# Reshaping a nanobody against a Pseudomonas DUF1652 protein

The starting design is a nanobody that lies across a mostly helical face of a DUF1652 domain-containing protein from Pseudomonas. All structures and binding effects described here are predicted by computation, not measured in a laboratory.

Target sequence: MFLSALELRNIIESSFLPRRCQCTLSPDMSMTVKVYADGETDQLDLVKTGIDAHQLNGCREINELIAVLRTDLQKHYTEPGHNQGLRKAF

Starting nanobody: QVQLQESGGGLVQAGGSLRLSCAASGTTSNINMMGWYRQAPGKERELVASIYKSSFILYADSVKGRFTISRDNAKNTVYLQMNSLKPEDTAVYYCAVVESPKTDPGGPKAYWGQGTQVTVSS

Computed backbone of the complex, before any changes:
Amino acid sequence: MFLSALELRNIIESSFLPRRCQCTLSPDMSMTVKVYADGETDQLDLVKTGIDAHQLNGCREINELIAVLRTDLQKHYTEPGHNQGLRKAF
Amino acid sequence: QVQLQESGGGLVQAGGSLRLSCAASGTTSNINMMGWYRQAPGKERELVASIYKSSFILYADSVKGRFTISRDNAKNTVYLQMNSLKPEDTAVYYCAVVESPKTDPGGPKAYWGQGTQVTVSS
């Protein structure tokens, strides 16, 4: 691994600036990334849990993770009926 | 305190190239991460490219293969070579220096330049 846990978190969190981003890495190498709504609020626009950080050992892997997170963040804004996917069965 | 000075922006036709420079001065002893962010009208500021120390490089997908970030550690200067420019690259480009956060939840602290305008005409 090229990076310490702190360095990995720093790289991921800074990639979302100026948005507030909190990246936490547990001792078992499970990672959670939270991206907050713009402004001074605790509202979350993205929460990604269960990321396996064992595989985040190089530039390619980290770039790919960030790209996935950005895609997921954009889906949050572009799918204004995400919870409307529930079936209306009768 | 870190002060940042950007240069190299301007107007260019699509397909053209520009090279941005950003020199950091002041209290620079802990600068490990430098980067370029951009903000187009009506959009949020977003990462374009960053370099951690001298070798760990990230690019936004939209610029990968067209833009190259590099760094001169002796001068505390970061560069962005922008090739094959497109109208959608039009934005104010900001240089940033990012302090390494500790383990607390405060997140990284960035020092921003004033920005340099890049305009790509079709």

Residues are numbered sequentially along each chain, not by an antibody scheme. In the binder's CDR2 loop, Y52, F56 and L58 gather around target I11, while the backbone at I57 and Y59 hydrogen-bonds to target N63. CDR3 reaches target N10, E13 and S14. The framework covers target L17 and P18, and its E44 forms a salt bridge with target R19.

Each variant is made from and compared with the parent sequence, the best design up to that point.

## 1. What do L58F and G107D do?

Predicted affinity falls, and neither change is kept. Binder L58 rests against target I11, N63 and I66, whereas phenylalanine retains only N63, and the neighbouring binder Y59 loses its backbone hydrogen bond. The rigid ring may be too bulky here. In CDR3, G107 grazes target E13, while aspartate finds no lasting partner.

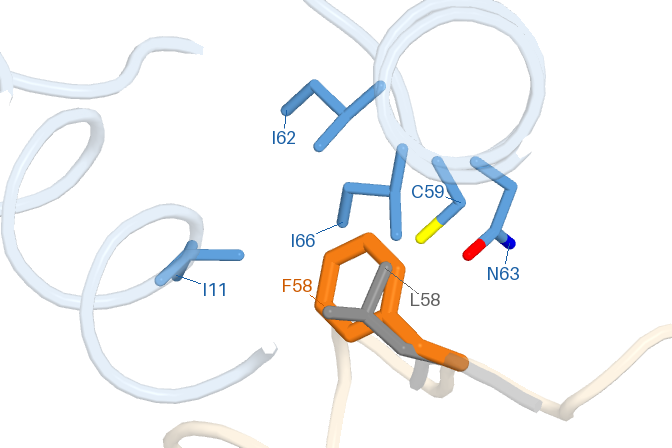
L58F near target I11, N63 and I66, with the old side chain in gray, the new one in orange and target residues in blue. Here and below, any dashes link polar atoms that lie close in one sampled model; the text goes by what most predictions agree on, which may be fewer bonds.

## 2. How does the binder respond to F56I and I57A?

Predicted affinity is about level, so the parent sequence stays. Binder F56 spreads over target L3, I11, G58, C59 and I62; the smaller isoleucine reaches M1, L3 and C59. The backbone hydrogen bond from binder position 57 to target N63 also goes. Binder L58 picks up target I62, which may partly compensate.

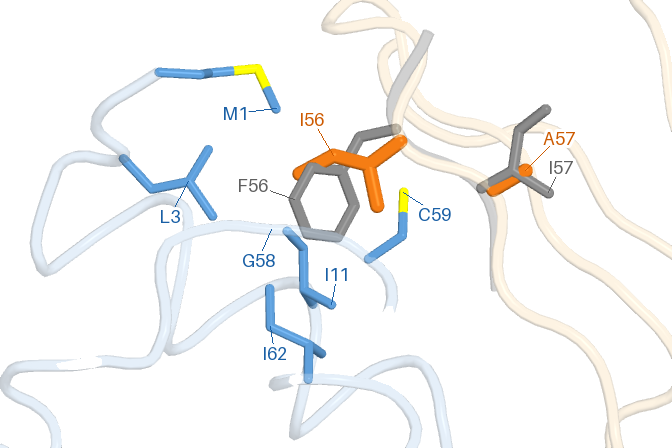
F56I and I57A beside target M1, L3, I11, C59 and I62.

## 3. What comes of M33L with P108G?

Little happens to predicted affinity, and the changes are dropped. Leucine at binder position 33 keeps methionine's contact with target I11 and adds S14. Glycine gives up the proline's packing against target E13 and S14, but nearby binder P105 and G106 reach target T24 and E13, respectively. A more flexible CDR3 may be trading one hold for another.

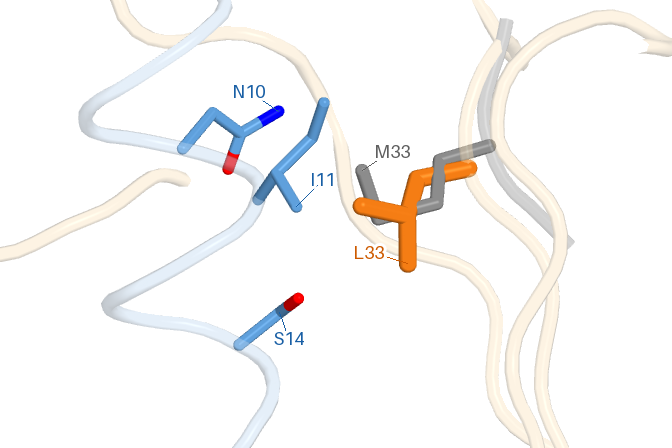
M33L with target N10, I11 and S14.

## 4. What is the effect of F56L and L58R?

Predicted affinity falls steeply, and the variant is discarded. In the parent sequence, these CDR2 residues cover a largely nonpolar patch including target I11, I62 and I66. The variant cannot be placed reliably on the target, so its contacts are unknown. Burying arginine's charge while removing an aromatic ring is a plausible cause.

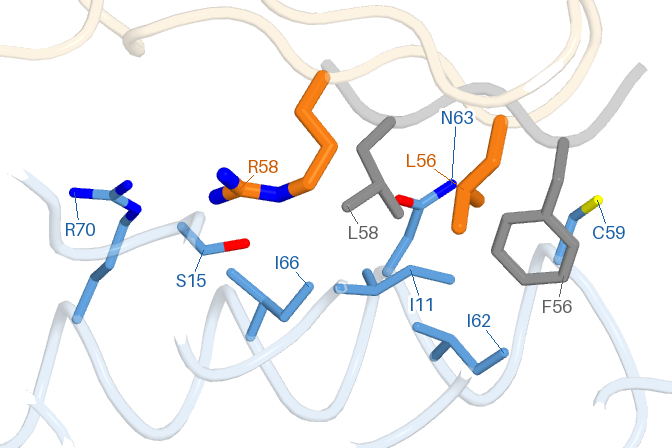
F56L and L58R with target I11, I62, N63 and I66.

## 5. How do E99D and P101T fare?

The parent sequence stands, as predicted affinity hardly moves. In CDR3, E99 brushes target N10 and P101 sits against it, while neither replacement keeps a steady contact. Binder S100, between them, gains a backbone hydrogen bond to that same asparagine, perhaps offsetting the loss.

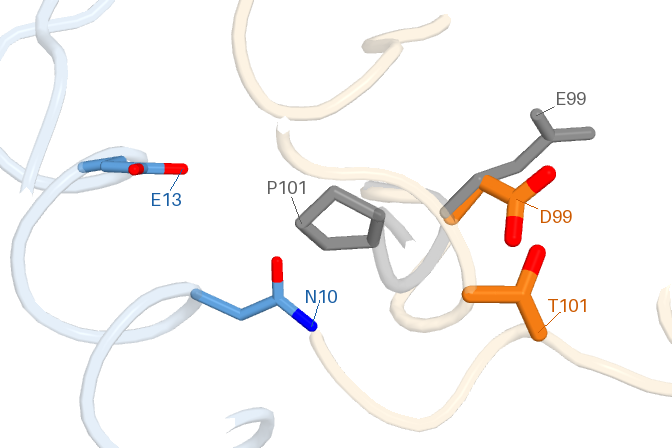
E99D and P101T near target N10 and E13.

## 6. What happens with Y52K and T103A?

There is a large fall in predicted affinity, and both changes are rejected. Binder Y52 lies against target L3, E7 and I11 and hydrogen-bonds to E7, while binder T103 only skims target L6. No dependable binding pose emerges for the variant. Lysine could in principle pair with target E7, but probably cannot replace the ring's broad packing surface.

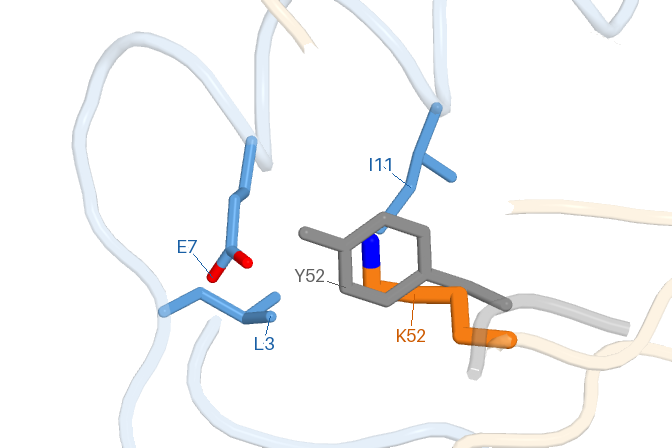
Y52K beside target L3, E7 and I11.

## 7. What do L58V and P101K do together?

Predicted affinity rises, and this variant becomes the parent sequence. Valine in CDR2 keeps leucine's contacts with target N63 and I66 but no longer reaches I11. Lysine in CDR3 only grazes target N10, where proline packs closely. These thinner contacts do not explain the gain, though compact, beta-branched valine may suit the binder's strand better.

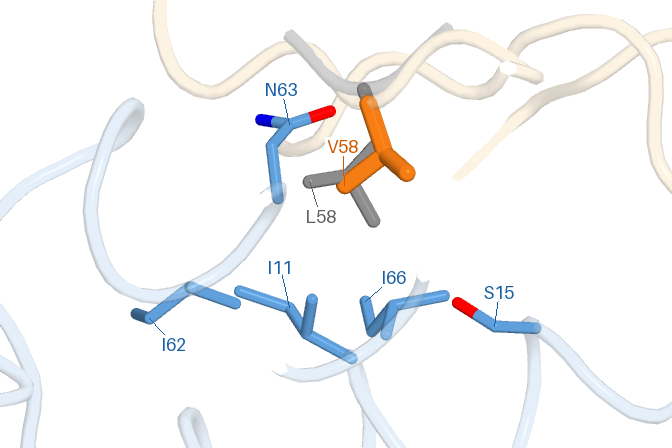
L58V among target I11, S15, I62, N63 and I66.

## 8. How does the binder respond to S54N and K101P?

The pair raises predicted affinity and is carried forward. The restored proline settles against target L6 and N10, and binder N54 lightly touches target L3 and E7, where serine has no steady contact. Binder Y52 shifts its hydrogen bond from target E7 to the backbone of I11. Proline's packing and rigidity may help, but its share cannot be separated from asparagine's.

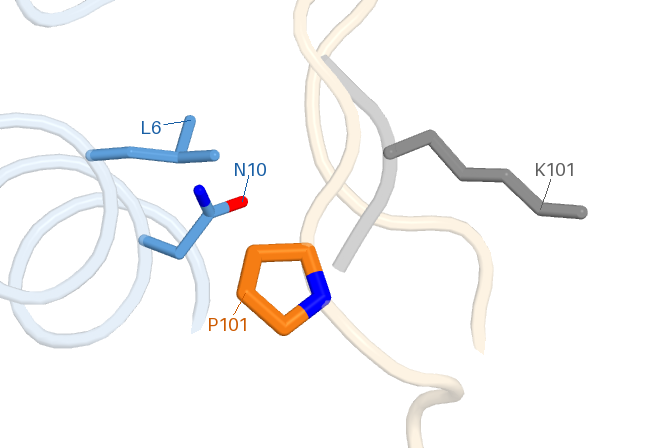
K101P with target L6 and N10.

## 9. What comes of N54I with P101S?

Predicted affinity drops, so the binder keeps N54 and P101. Isoleucine loses the light contacts with target L3 and E7. Serine exchanges proline's packing against target L6 and N10 for a backbone hydrogen bond to R9, and binder A110 and W112 both release target L17. The new bond seems too little to repay the lost packing.

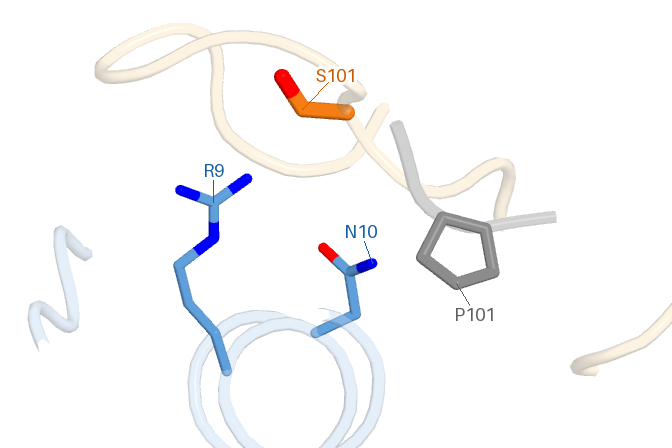
P101S near target R9 and N10, with the old binder laid onto the new pose.

## 10. What is the effect of V98I and P108S?

This variant lowers predicted affinity and is set aside. Binder I98 presses against target S14 and L17, which valine only brushes. Serine at binder position 108 hydrogen-bonds to target N10 in place of proline's packing against E13. CDR3 gains backbone hydrogen bonds too, but its A110 leaves target L17, and binder Y52 loses its bond to target I11. The mixed contacts give no clear cause.

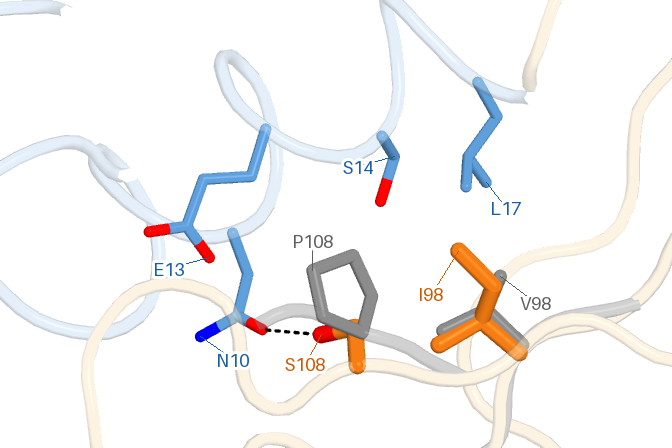
V98I and P108S beside target N10, E13, S14 and L17.

## 11. How do E99Y and P105S fare?

Predicted affinity rises, and both changes enter the parent sequence. Neither CDR3 position touches the target steadily, before or after, although binder P108 gains packing against target L17. The effect may be indirect, through the loop's shape or the removal of a negative charge.

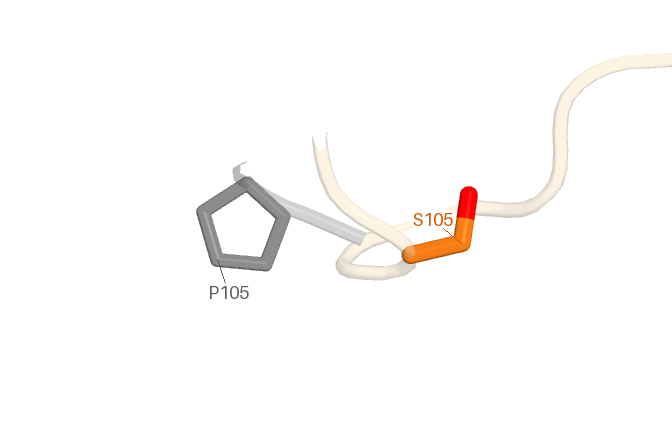
P105S, with the old binder laid onto the new pose and no target residue close enough to draw.

## 12. What happens with Y52W and K102R?

A fall in predicted affinity leaves the parent sequence in place. Tryptophan extends binder position 52 from target I11 to N10 and S14 as well, but a hydrogen bond between binder N32 and target N10 disappears, possibly crowded out. Arginine loses lysine's faint contact with target L6, while binder D104 gains a salt bridge with target R9.

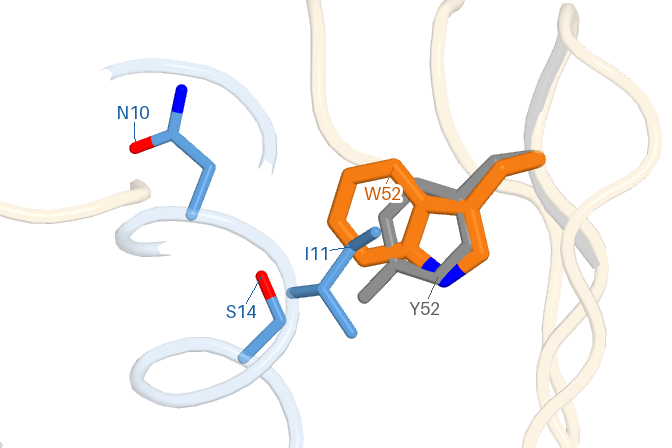
Y52W with target N10, I11 and S14.

## 13. What do N32H and N54R do?

Predicted affinity falls, and neither is retained. Binder R54 turns a light touch into a salt bridge with target E7 and a hydrogen bond to the backbone of F2. However, binder H32 only grazes target E7 and lacks asparagine's bond to N10, and binder E46 loses its salt bridge with target R70. Those losses may outweigh what arginine adds.

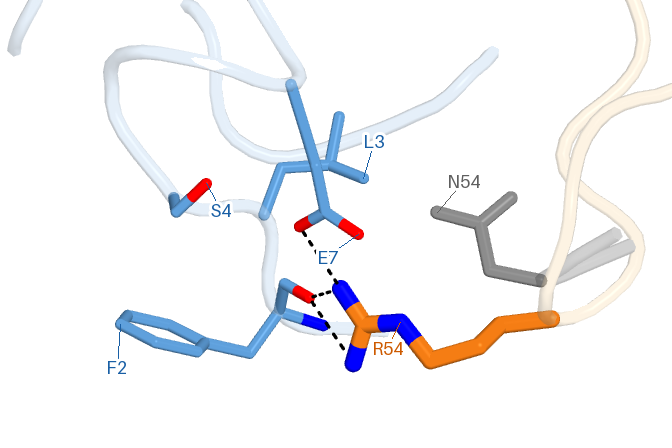
N54R near target F2, L3, S4 and E7.

## 14. How does the binder respond to V58L and P101S?

Predicted affinity falls sharply, and the parent sequence is unchanged. Leucine in CDR2 contacts target I66 as valine does, while serine in CDR3 only skims target L6 and N10, where proline sits snugly. The links from binder N32 to target N10 and binder E46 to target R70 both break. Extra bulk in one loop and looser packing in the other may together shift the binder.

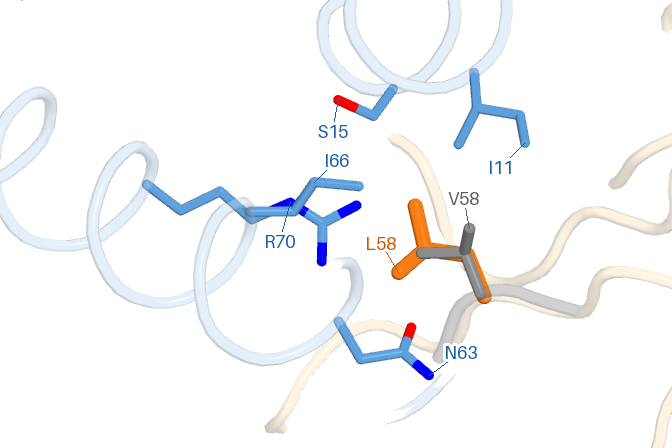
V58L among target I11, S15, N63, I66 and R70.

## 15. What comes of Y99L with G107Q?

The result is lower predicted affinity, so both are dropped. Binder position 99 has no steady target contact either way. Where G107 grazes target E13, glutamine hydrogen-bonds to the backbone of target R19 and C21 and leans on R20. That reach may displace the loop, since binder P108 leaves target S14 and L17. The binder's salt bridge to target R70 also goes.

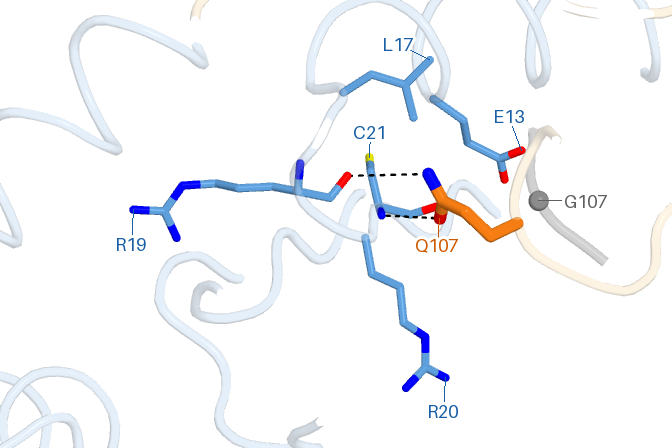
G107Q beside target E13, R19, R20 and C21.

## 16. What is the effect of Y52W and T103S?

Predicted affinity declines, and the variant is not kept. Serine loses threonine's slight contact with target L6. Tryptophan again spreads from target I11 onto N10 and S14, and binder N32 again loses its hydrogen bond. The same pattern with a different accompanying change suggests that the larger ring is responsible.

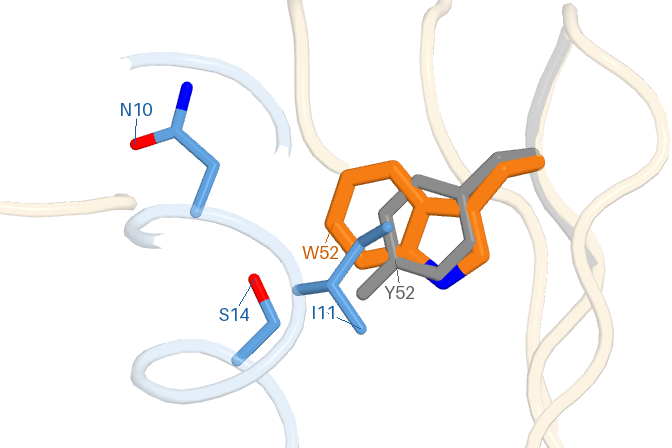
Y52W near target N10, I11 and S14.

## 17. How do P101A and P108N fare?

Both prolines stay, because predicted affinity falls. Alanine scarcely reaches target L6 and N10, against which binder P101 rests. Asparagine hydrogen-bonds to target S14 and the backbone of N10, replacing binder P108's packing across target E13, S14 and L17. Binder D104 gains a salt bridge, but N32 and E46 lose their target partners. The new polar contacts appear not to make up for the original fit.

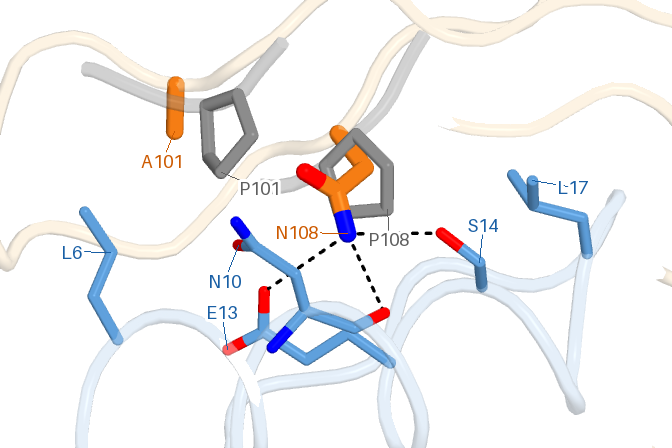
P101A and P108N with target L6, N10, E13, S14 and L17.

## 18. What happens with V98I and P101Y?

Predicted affinity goes down, and the parent sequence holds. Binder I98 again packs more closely than valine against target S14 and L17, and binder A110 again loses that leucine, hinting at competition for space. Tyrosine contacts and hydrogen-bonds to target N10 but lacks proline's contact with L6, and binder N32 loses its own bond to target N10.

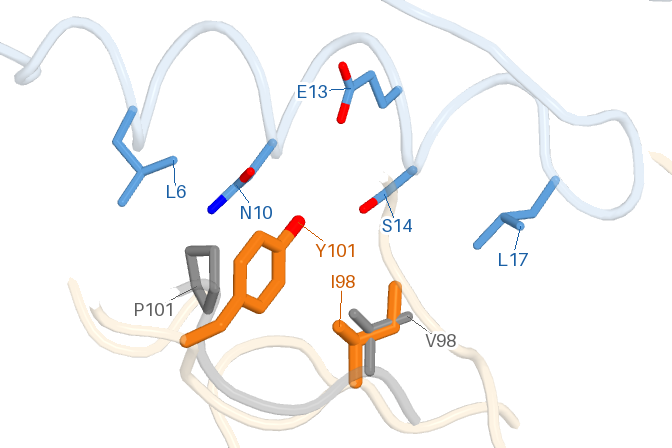
V98I and P101Y beside target L6, N10, S14 and L17.

## Which design comes out ahead?

Variant 11 is the best overall, with a confidently modelled interface and predicted affinity far above the start. It carries S54N, L58V, E99Y and P105S, with position 101 back at its original proline.

Final nanobody: QVQLQESGGGLVQAGGSLRLSCAASGTTSNINMMGWYRQAPGKERELVASIYKNSFIVYADSVKGRFTISRDNAKNTVYLQMNSLKPEDTAVYYCAVVYSPKTDSGGPKAYWGQGTQVTVSS

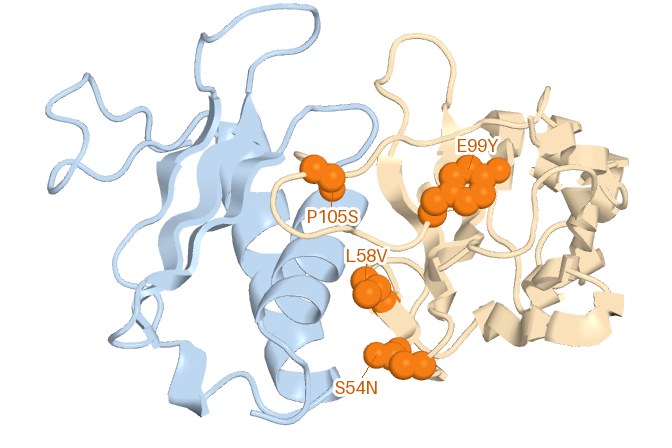
The whole final complex, with the target in pale blue, the binder in pale orange and side chains that differ from the start as orange spheres.

## What does this target want from a binder?

Because changes come in pairs, preferences at single positions are inferences. In CDR2, the predictions favor Y52 against target I11, a hydrophobic residue such as F56 over target L3 and C59, and compact V58 against target I66. The binder backbone at 57 and 59 holds target N63.

In CDR3, they favor P101 against target L6 and N10, and P108 along target E13, S14 and L17, although some variants tolerate replacing either. Binder Y37, A110, R45 and W112 cover target L17 and P18. The favored polar links join binder N32, E44 and E46 to target N10, R19 and R70, respectively.

The predictions weigh against lysine or tryptophan at binder position 52, bulky or positively charged residues at 58, and isoleucine at 98. They generally favor preserving this close fit over adding hydrogen bonds or salt bridges that disturb it.